Mutating a minibinder against katanin p60

The target was Katanin p60 ATPase-containing subunit A1-like, from Eumetazoa.

Target sequence: MSANVAEICENTKMGREYALLGNYDTSLVYYQGVIQQIQKLLTSIKDPTRKQKWQQVRQEIATEYEHVKDISSTLASFKADNARSEYRSPLGGFHENEEPTRDPDVWPPPTPVEHR

Starting binder sequence: SPSPDDPYQMAKAIFEIIPILLKLAKKAKDSKLGEVIEAVIRGLLRLALSAAQKALERELRELAED

A model of the two together, with the target as the first chain:
């Protein structure tokens, strides 16, 4: 088995494990990476039958990616509704107690989570 | 294939159920019910992703020279 196939399988497994932990941001990064790996692999495949089967695998992973993304978006919307009652921080919003002391250590660049 | 226990079909069916349950949790607006539904969704997600992984490994074995 080629090293590329083993890496695709392992990265898909990682994406699935992060989704099970509820870390959807990391999960989606792995899914996107796997989709890109398959797209790159497809450029090197000459056999039409193998190429079509790899295209089917890519589509299956892309569909799963969309399911995980939809779950993540819905759960984020649900928690935002619950957090709305905490929208008024006890600090009145003048002081930001969110110290981003760990932001420089984030390996994938942090996604802009404040989209308003 | 004549086998009705295709892991990929099981995963697809579970993935179709999860969004329905998520919408129910959102409509409930009850934090206790929401917690129960989230736990059910996590269990279903585990089953769906496990089945999808088995199906993927089978397909990749066919595509690679094992």
């Amino acid at each position: 088995m080629s090293a590329n196939v083993a890496e695709i399988c392992e990265n898909t497994k990682m994406g699935r494990e992060y989704a099970l932990l509820g870390n959807y941001d990391t999960s989606l990064v792995y899914y996107q990476g796997v989709i890109q790996q398959i797209q790159k692999l497809l450029t090197s495949i000459k056999d039409p039958t193998r190429k079509q089967k790899w295209q089917q695998v890519r589509q299956e992973i892309a569909t799963e990616y969309e399911h995980v993304k939809d779950i993540s978006s819905t759960l984020a919307s649900f928690k935002a509704d619950n957090a709305r009652s905490e929208y008024r921080s006890p600090l009145g919003g003048f002081h930001e107690n969110e110290e981003p002391t760990r932001d420089p250590d984030v390996w994938p660049p942090p996604t802009p989570v404040e989209h308003r | 294939s004549p086998s009705p226990d295709d892991p990929y079909q099981m995963a697809k069916a579970i993935f179709e159920i999860i969004p329905i349950l998520l919408k129910l949790a959102k409509k409930a607006k009850d934090s206790k019910l929401g917690e129960v539904i989230e736990a059910v969704i996590r269990g279903l997600l585990r089953l769906a992703l496990s089945a999808a992984q088995k199906a993927l490994e089978r397909e990749l074995r066919e595509l690679a020279e094992d």

The structures and binding outcomes that follow all came from computational prediction, and none was measured in the laboratory.

1. We begin with P19->K, in the binder's first helix, which was predicted to be advantageous. Neither proline nor lysine kept a steady contact with the target, and binder Q53 actually lost its hydrogen bond and packing with target R16, so the contacts did not explain the gain. Proline lacks the backbone NH that a helix uses for hydrogen bonding, and replacing it may have steadied the helix. This variant became the reference, our running best.

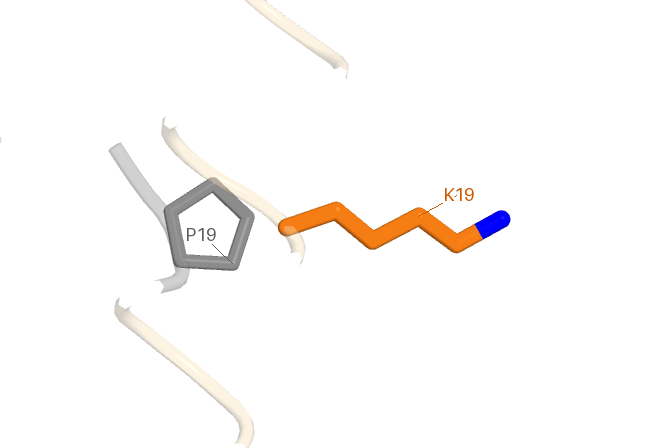
P19->K has no target residue near enough to draw; in the close-ups, the old side chain is gray, the new one orange and target residues blue. In every panel, a dashed line is a polar contact in that particular model; the text counts only contacts that most of the models share.

2. Next came V40->I, in the second helix, and it was predicted to be tolerated, with no real change. Position 40 had no lasting contact with the target before or after the side chain grew by a carbon. Binder Q53 regained its hold on target R16, but without evident benefit, and the reference stayed as it was.

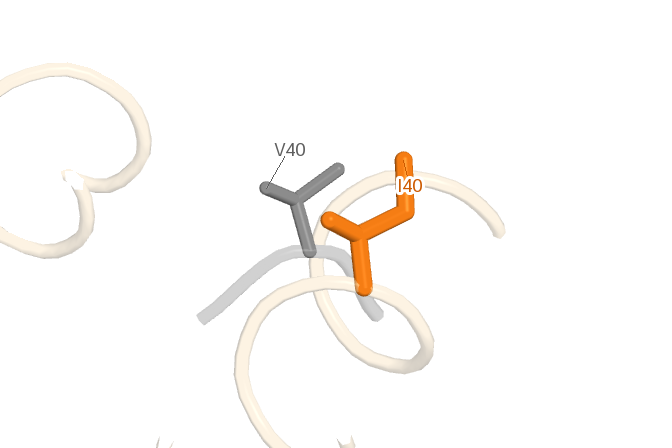
V40->I is shown with no target residue close enough to appear.

3. For L63->I, near the end of the second helix, the prediction was advantageous. Like leucine, isoleucine lay against target K53 and W54 while its backbone hydrogen-bonded to target R50. What was new was a salt bridge from binder D66 to target K53. Isoleucine branches closer to the backbone, and that shape may have settled the binder's tail where the two charges could meet. I63 joined K19 in the reference.

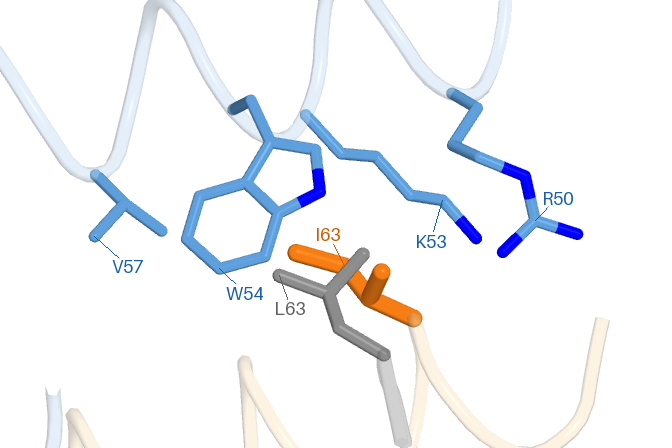
L63->I is shown with target R50, K53, W54 and V57.

4. Back in the first helix, L21->V was predicted to be tolerated, leaving the design about level. Neither side chain at binder position 21 engaged the target consistently, which probably explains why a smaller one mattered so little. The mutation was not kept at this point.

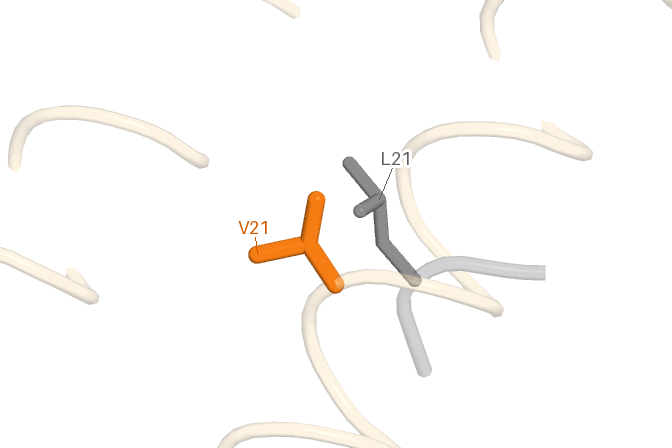
L21->V appears without any target residue in drawing range.

5. F15->S was predicted to be severely damaging. The phenylalanine, in the first helix, had rested against target E64 and H67, and with serine the binder could no longer be placed confidently on the target. An aromatic ring offers a broad face to a histidine and to the carbon chain of a glutamate. Small, polar serine presumably left that surface uncovered. The reference retained F15.

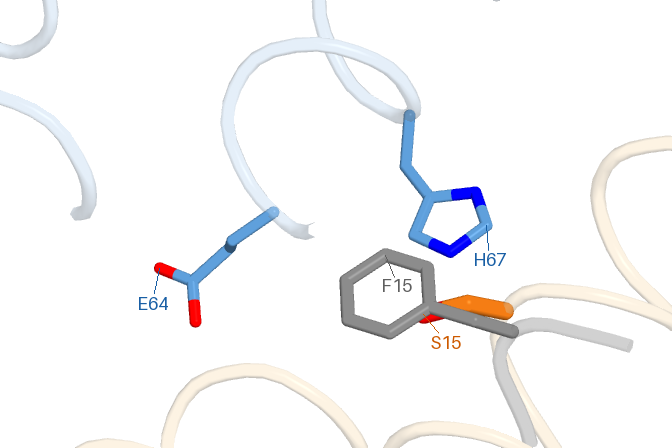
F15->S is shown beside target E64 and H67.

6. V40->I was then tried on the reference that carried I63, and again it was predicted to be tolerated. As before, neither residue made a stable contact with the target. The position seemed indifferent to the choice between these similar hydrophobic side chains, and valine stayed.

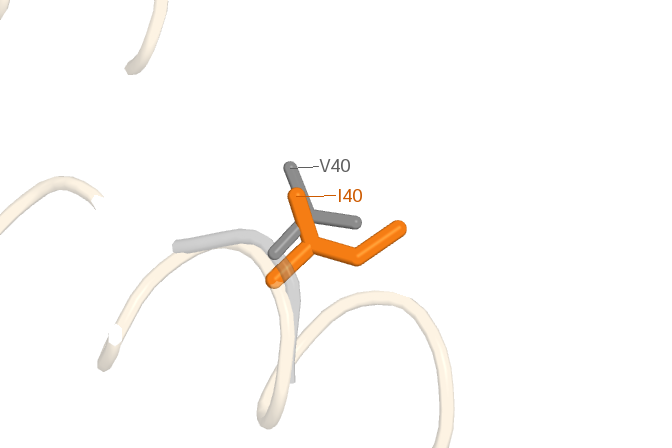
V40->I is drawn on the I63 background, with no target residue near enough to include.

7. The charge reversal E59->K, in the second helix, was predicted to be tolerated, with no clear gain. The glutamate had packed against target V57 while sitting close to the like charge of target E60. Lysine preserved the packing and turned that repulsion into a salt bridge. Why did it not help? The contacts did not say, although a charge pair exposed to water often yields little net energy. The reference kept E59.

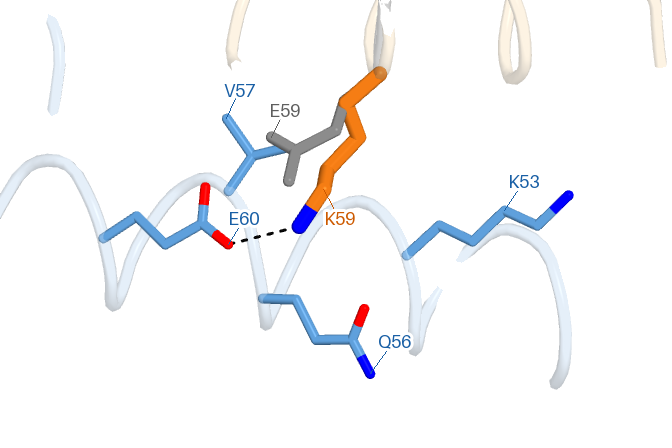
E59->K is shown among target K53, Q56, V57 and E60.

8. With L22->V, in the first helix, the prediction was damaging. Leucine had reached across target D70, I71 and T74, whereas the shorter valine touched only T74. Binder L45, on the other helix, also lost its packing against target I71. The likely lesson was that position 22 needed enough hydrophobic reach to cover I71, so leucine was retained.

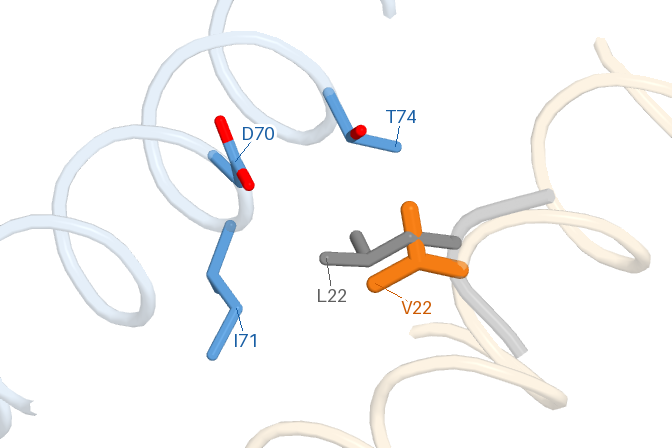
L22->V is shown with target D70, I71 and T74.

9. Y8->R, early in the first helix, was predicted to be tolerated and left matters much as they were. Tyrosine had leaned on target E60. Arginine did the same and added a salt bridge, and binder E59 no longer sat close to that acidic side chain. As in variant 7, pairing a positive charge with target E60 brought no evident reward, and the mutation was set aside.

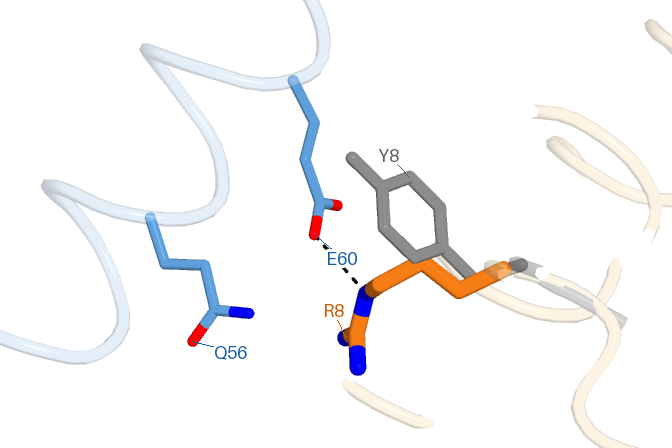
Y8->R is shown next to target Q56 and E60.

10. The combination E38->P/L45->N/E57->Q/E59->Y, all in the second helix, was predicted to be heavily damaging. No reliable binding arrangement emerged. In the reference, binder E38 had packed against target L75, binder L45 against target A19, L20 and I71, and binder E59 against target V57, while binder E57 only grazed target C9 and K13. A proline within the helix and a polar asparagine on a hydrophobic patch were both plausible culprits, but their effects could not be separated. The variant was dropped.

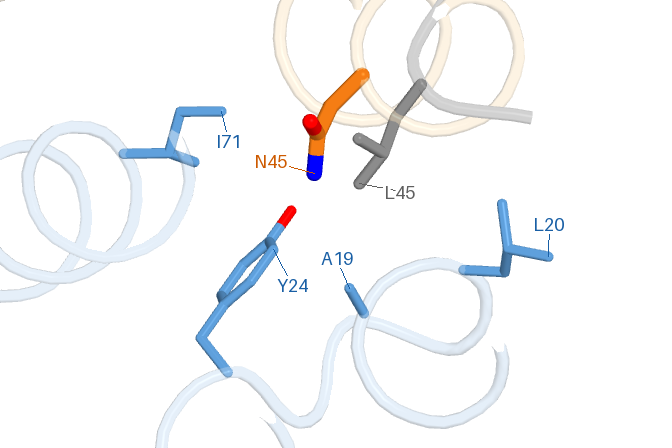
L45->N is shown with target A19, L20, Y24 and I71.

11. Also in the second helix, G34->W/I41->H/R42->T/L45->M was predicted to be damaging. Tryptophan packed against target F78, which glycine had scarcely reached, and histidine lay on target L75, whereas isoleucine had lain on I71. Threonine gave up the hydrogen bonds that arginine had made to target Y24 and the backbone of target L20 and L21. Methionine held on to target L20 and I71 but lost A19.

Elsewhere, binder F15 gained packing with target V68 and I71, and binder K19 formed a salt bridge with target D70, while binder L22, K26 and E38 each lost some packing. The missing arginine hydrogen bonds may have outweighed the gains, though no single mutation could be blamed. None was carried forward.

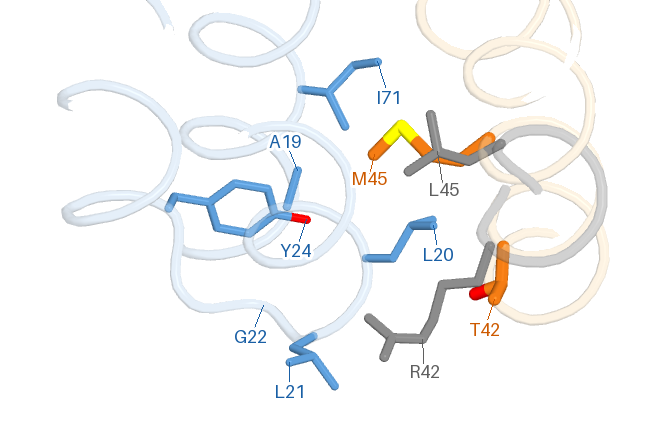
L45->M/R42->T is shown against target A19, L20, L21, G22, Y24 and I71.

12. A strongly damaging effect was predicted for F15->E. With the ring gone from target E64 and H67, the binder again had no dependable placement. Glutamate might have been repelled by target E64, but uncharged serine had fared badly too, so the simpler explanation was the loss of a large hydrophobic side chain. Phenylalanine stayed.

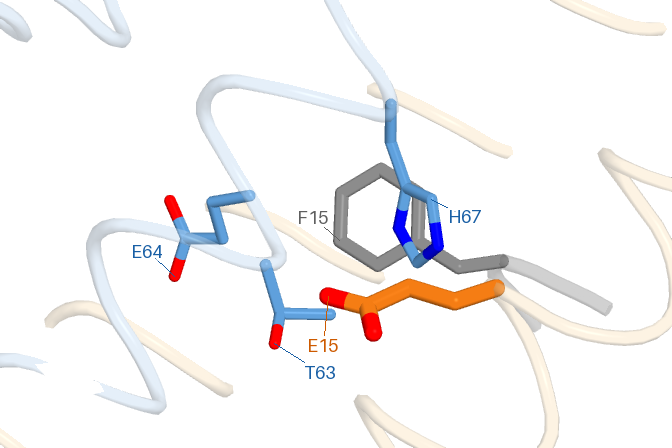
F15->E is shown with target T63, E64 and H67.

13. F15->P/E57->L/E62->R/I63->T was predicted to be very damaging, and the position of the binder on the target became uncertain. Proline removed the same ring and probably disturbed the first helix. Threonine made position 63 less hydrophobic where it had met target K53 and W54. Binder E57 had only brushed target C9 and K13, and binder E62 had only brushed target K53, near which arginine would place a like charge. Given variants 5 and 12, losing F15 could have been enough, but the others were not isolated. The reference stood.

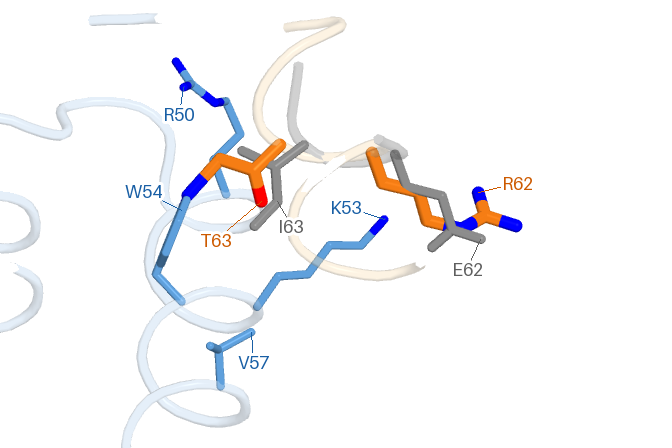
I63->T/E62->R is shown with target R50, K53, W54 and V57.

14. For A25->S/G34->Y/E57->K/L60->Y, the prediction was severely damaging. Here too, the complex could not be modelled with confidence. Binder A25 had packed against target F78, with binder G34 at the fringe of that ring. Binder L60 had nestled among target V5, C9 and W54, with binder E57 marginally touching target C9 and K13. Tyrosine may have been too bulky for the leucine's site, or the changes around F78 may have spoiled the fit there. All were discarded without the cause being resolved.

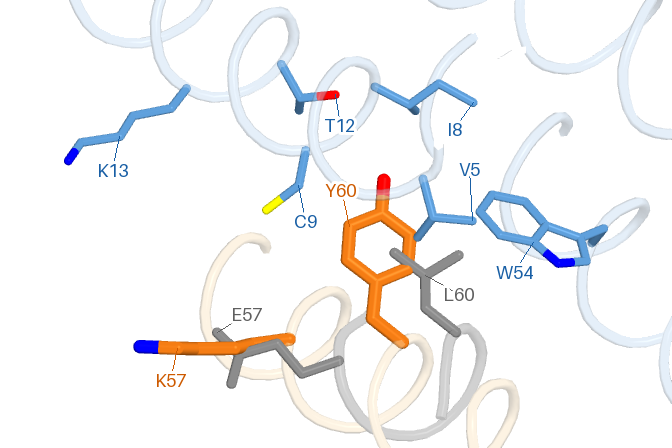
L60->Y/E57->K is shown with target V5, I8, C9, T12, K13 and W54.

15. Y8->H/L21->V/K26->R/E62->D was predicted to be advantageous. Histidine kept the packing against target E60 and added a hydrogen bond to it. At position 26, late in the first helix, lysine had simply rested on target T74; arginine also hydrogen-bonded to it and formed a salt bridge with target D70. Binder I37 gained packing against target F78. Binder V21 remained out of steady contact, and D62, like the glutamate before it, only skimmed target K53.

The new polar contacts were a reasonable explanation, since arginine can engage several partners at once. L21->V had been neutral alone, but credit could not be divided among the mutations. The whole set entered the reference.

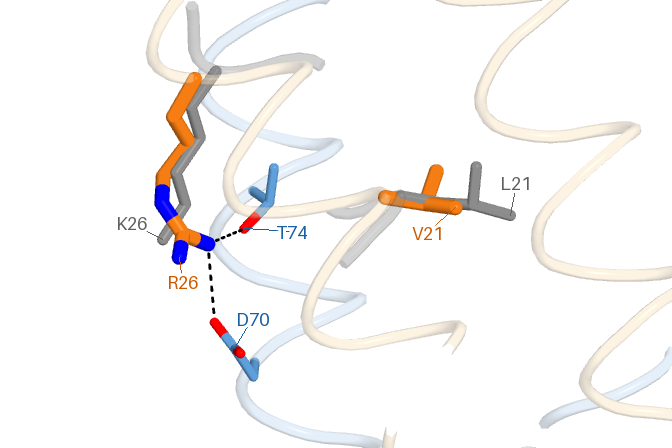
K26->R/L21->V is shown with target D70 and T74.

16. S31->I/I41->L/I63->L, in the second helix, was predicted to be highly damaging. Isoleucine at 31 packed against target N82, where serine had made only glancing contact with N82 and F78. Leucine at 41 sat on target L75 in place of I71. Leucine at 63 still packed against target K53 and W54, and its backbone hydrogen-bonded to target R50, while the backbone of binder D66 lost its bond to that residue. Binder Q53 gained a hydrogen bond to target R16.

These modest shifts did not readily explain so large a drop. Undoing variant 3 may have contributed, as may moving position 41 off I71, which also happened in variant 11. The reference was unchanged.

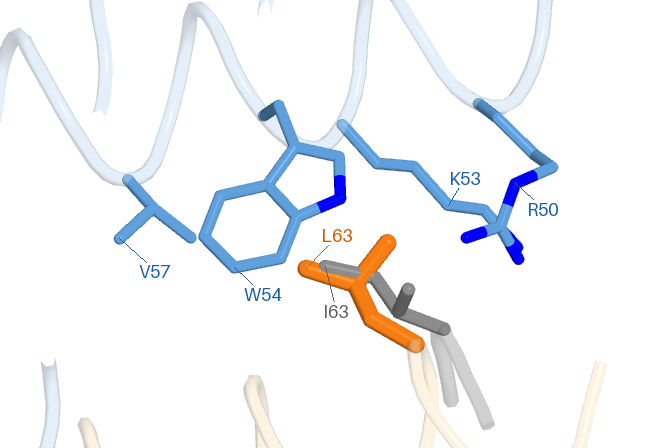
I63->L is shown with target R50, K53, W54 and V57.

17. On its own, L60->P was predicted to be severely damaging. Leucine had filled the hydrophobic site formed by target V5, C9 and W54, and proline made no steady contact at all. Binder I63 slipped off target K53, binder E59 moved from target E60, and even distant binder A25 lost target F78. Proline probably both emptied the site and distorted the second helix. L60 was retained.

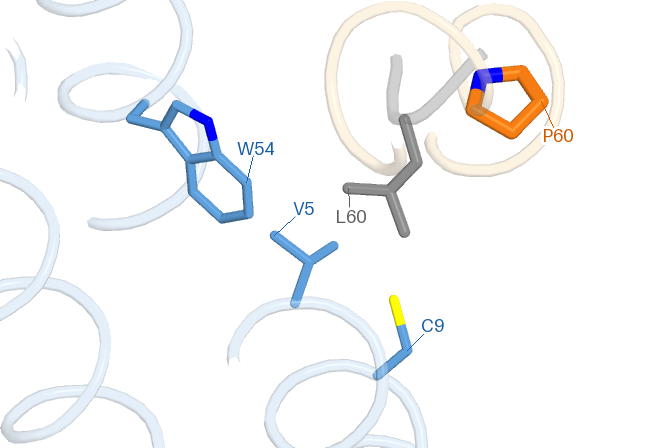
L60->P is shown with target V5, C9 and W54.

18. Shortening a side chain in the second helix, E35->D, was predicted to be tolerated, with essentially no change. Neither acid had a persistent partner on the target and the charge was preserved, so there was probably little to gain or lose. The reference kept E35.

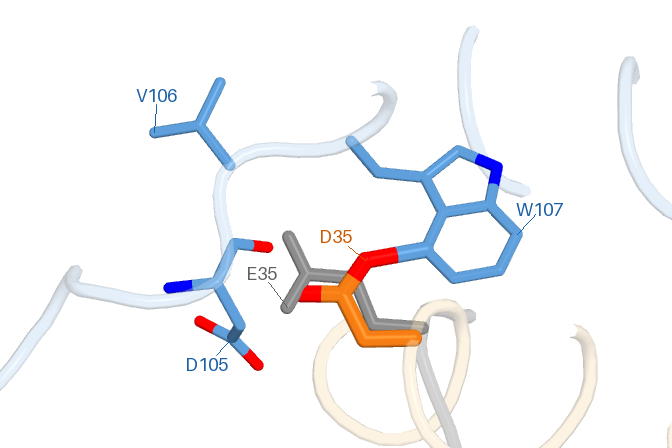
E35->D is shown with target D105, V106 and W107.

19. K12->E/V36->E/E57->L was predicted to be advantageous. Lysine at 12, in the first helix, had made no steady contact, whereas glutamate packed against target H67 and hydrogen-bonded to it, a natural pairing of carboxylate and histidine. Binder positions 36 and 57 lacked stable target contacts both before and after. Binder F15 gained target I71, and binder L22 and R26 gained target F78. In exchange, binder H8 lost its hydrogen bond to target E60, L22 left target D70, and R26 stopped packing against target T74. E12 offered the most direct explanation, although it was never tested alone. All three mutations were kept.

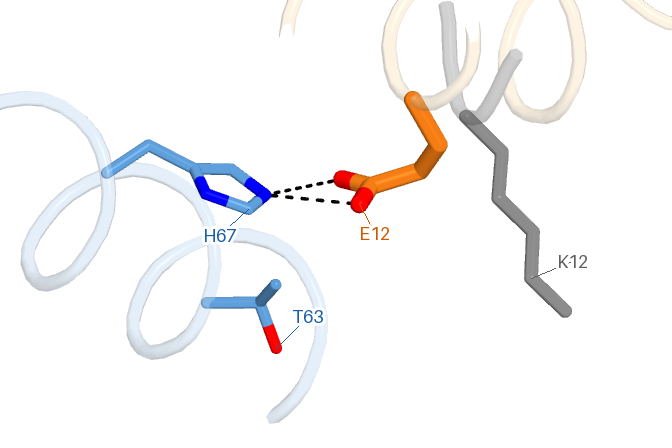
K12->E is shown with target T63 and H67.

That last variant was the best overall, and it was predicted to bind far better than the starting design, with a confidently modelled interface. It carried Y8->H/K12->E/P19->K/L21->V/K26->R/V36->E/E57->L/E62->D/L63->I.

Final binder sequence: SPSPDDPHQMAEAIFEIIKIVLKLARKAKDSKLGEEIEAVIRGLLRLALSAAQKALLRELRDIAED

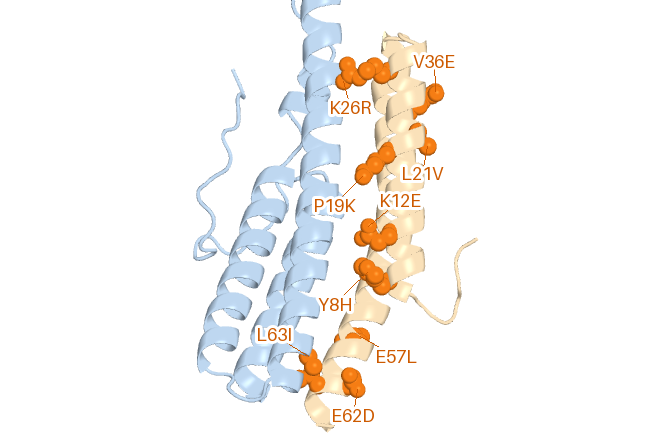
The whole final complex is shown with the target in pale blue, the binder in pale orange and the side chains that differ from the start as orange spheres.

So what did this target want? The predictions favored hydrophobic side chains along both binder helices. On the first, that meant a large ring at 15, against target H67 and I71, and leucine's reach at 22, across target I71, T74 and F78, with binder I18 and A25 alongside. On the second, it meant leucine at 60, against target V5 and W54, and isoleucine at 63, against target K53 and W54. Binder L45, L49 and L56 covered target A19, L20, R16 and T12, though they were never tested individually.

Around this core, the favored designs had polar partners, whose separate contributions remained uncertain. Binder H8 lay against target E60, binder E12 hydrogen-bonded to target H67, and binder R26 ended up bonded to target S77 and D81. Binder D62 and D66 formed salt bridges with target K53.

The predictions argued against small or polar residues at 15, a shorter side chain at 22, and proline at the helical positions 19 and 60. They gave little reason to add positive charge opposite target E60, or to make conservative swaps at 21, 35 and 40. Above all, they favored keeping the helices regular and the hydrophobic contacts intact, then adding polar contacts at their edges.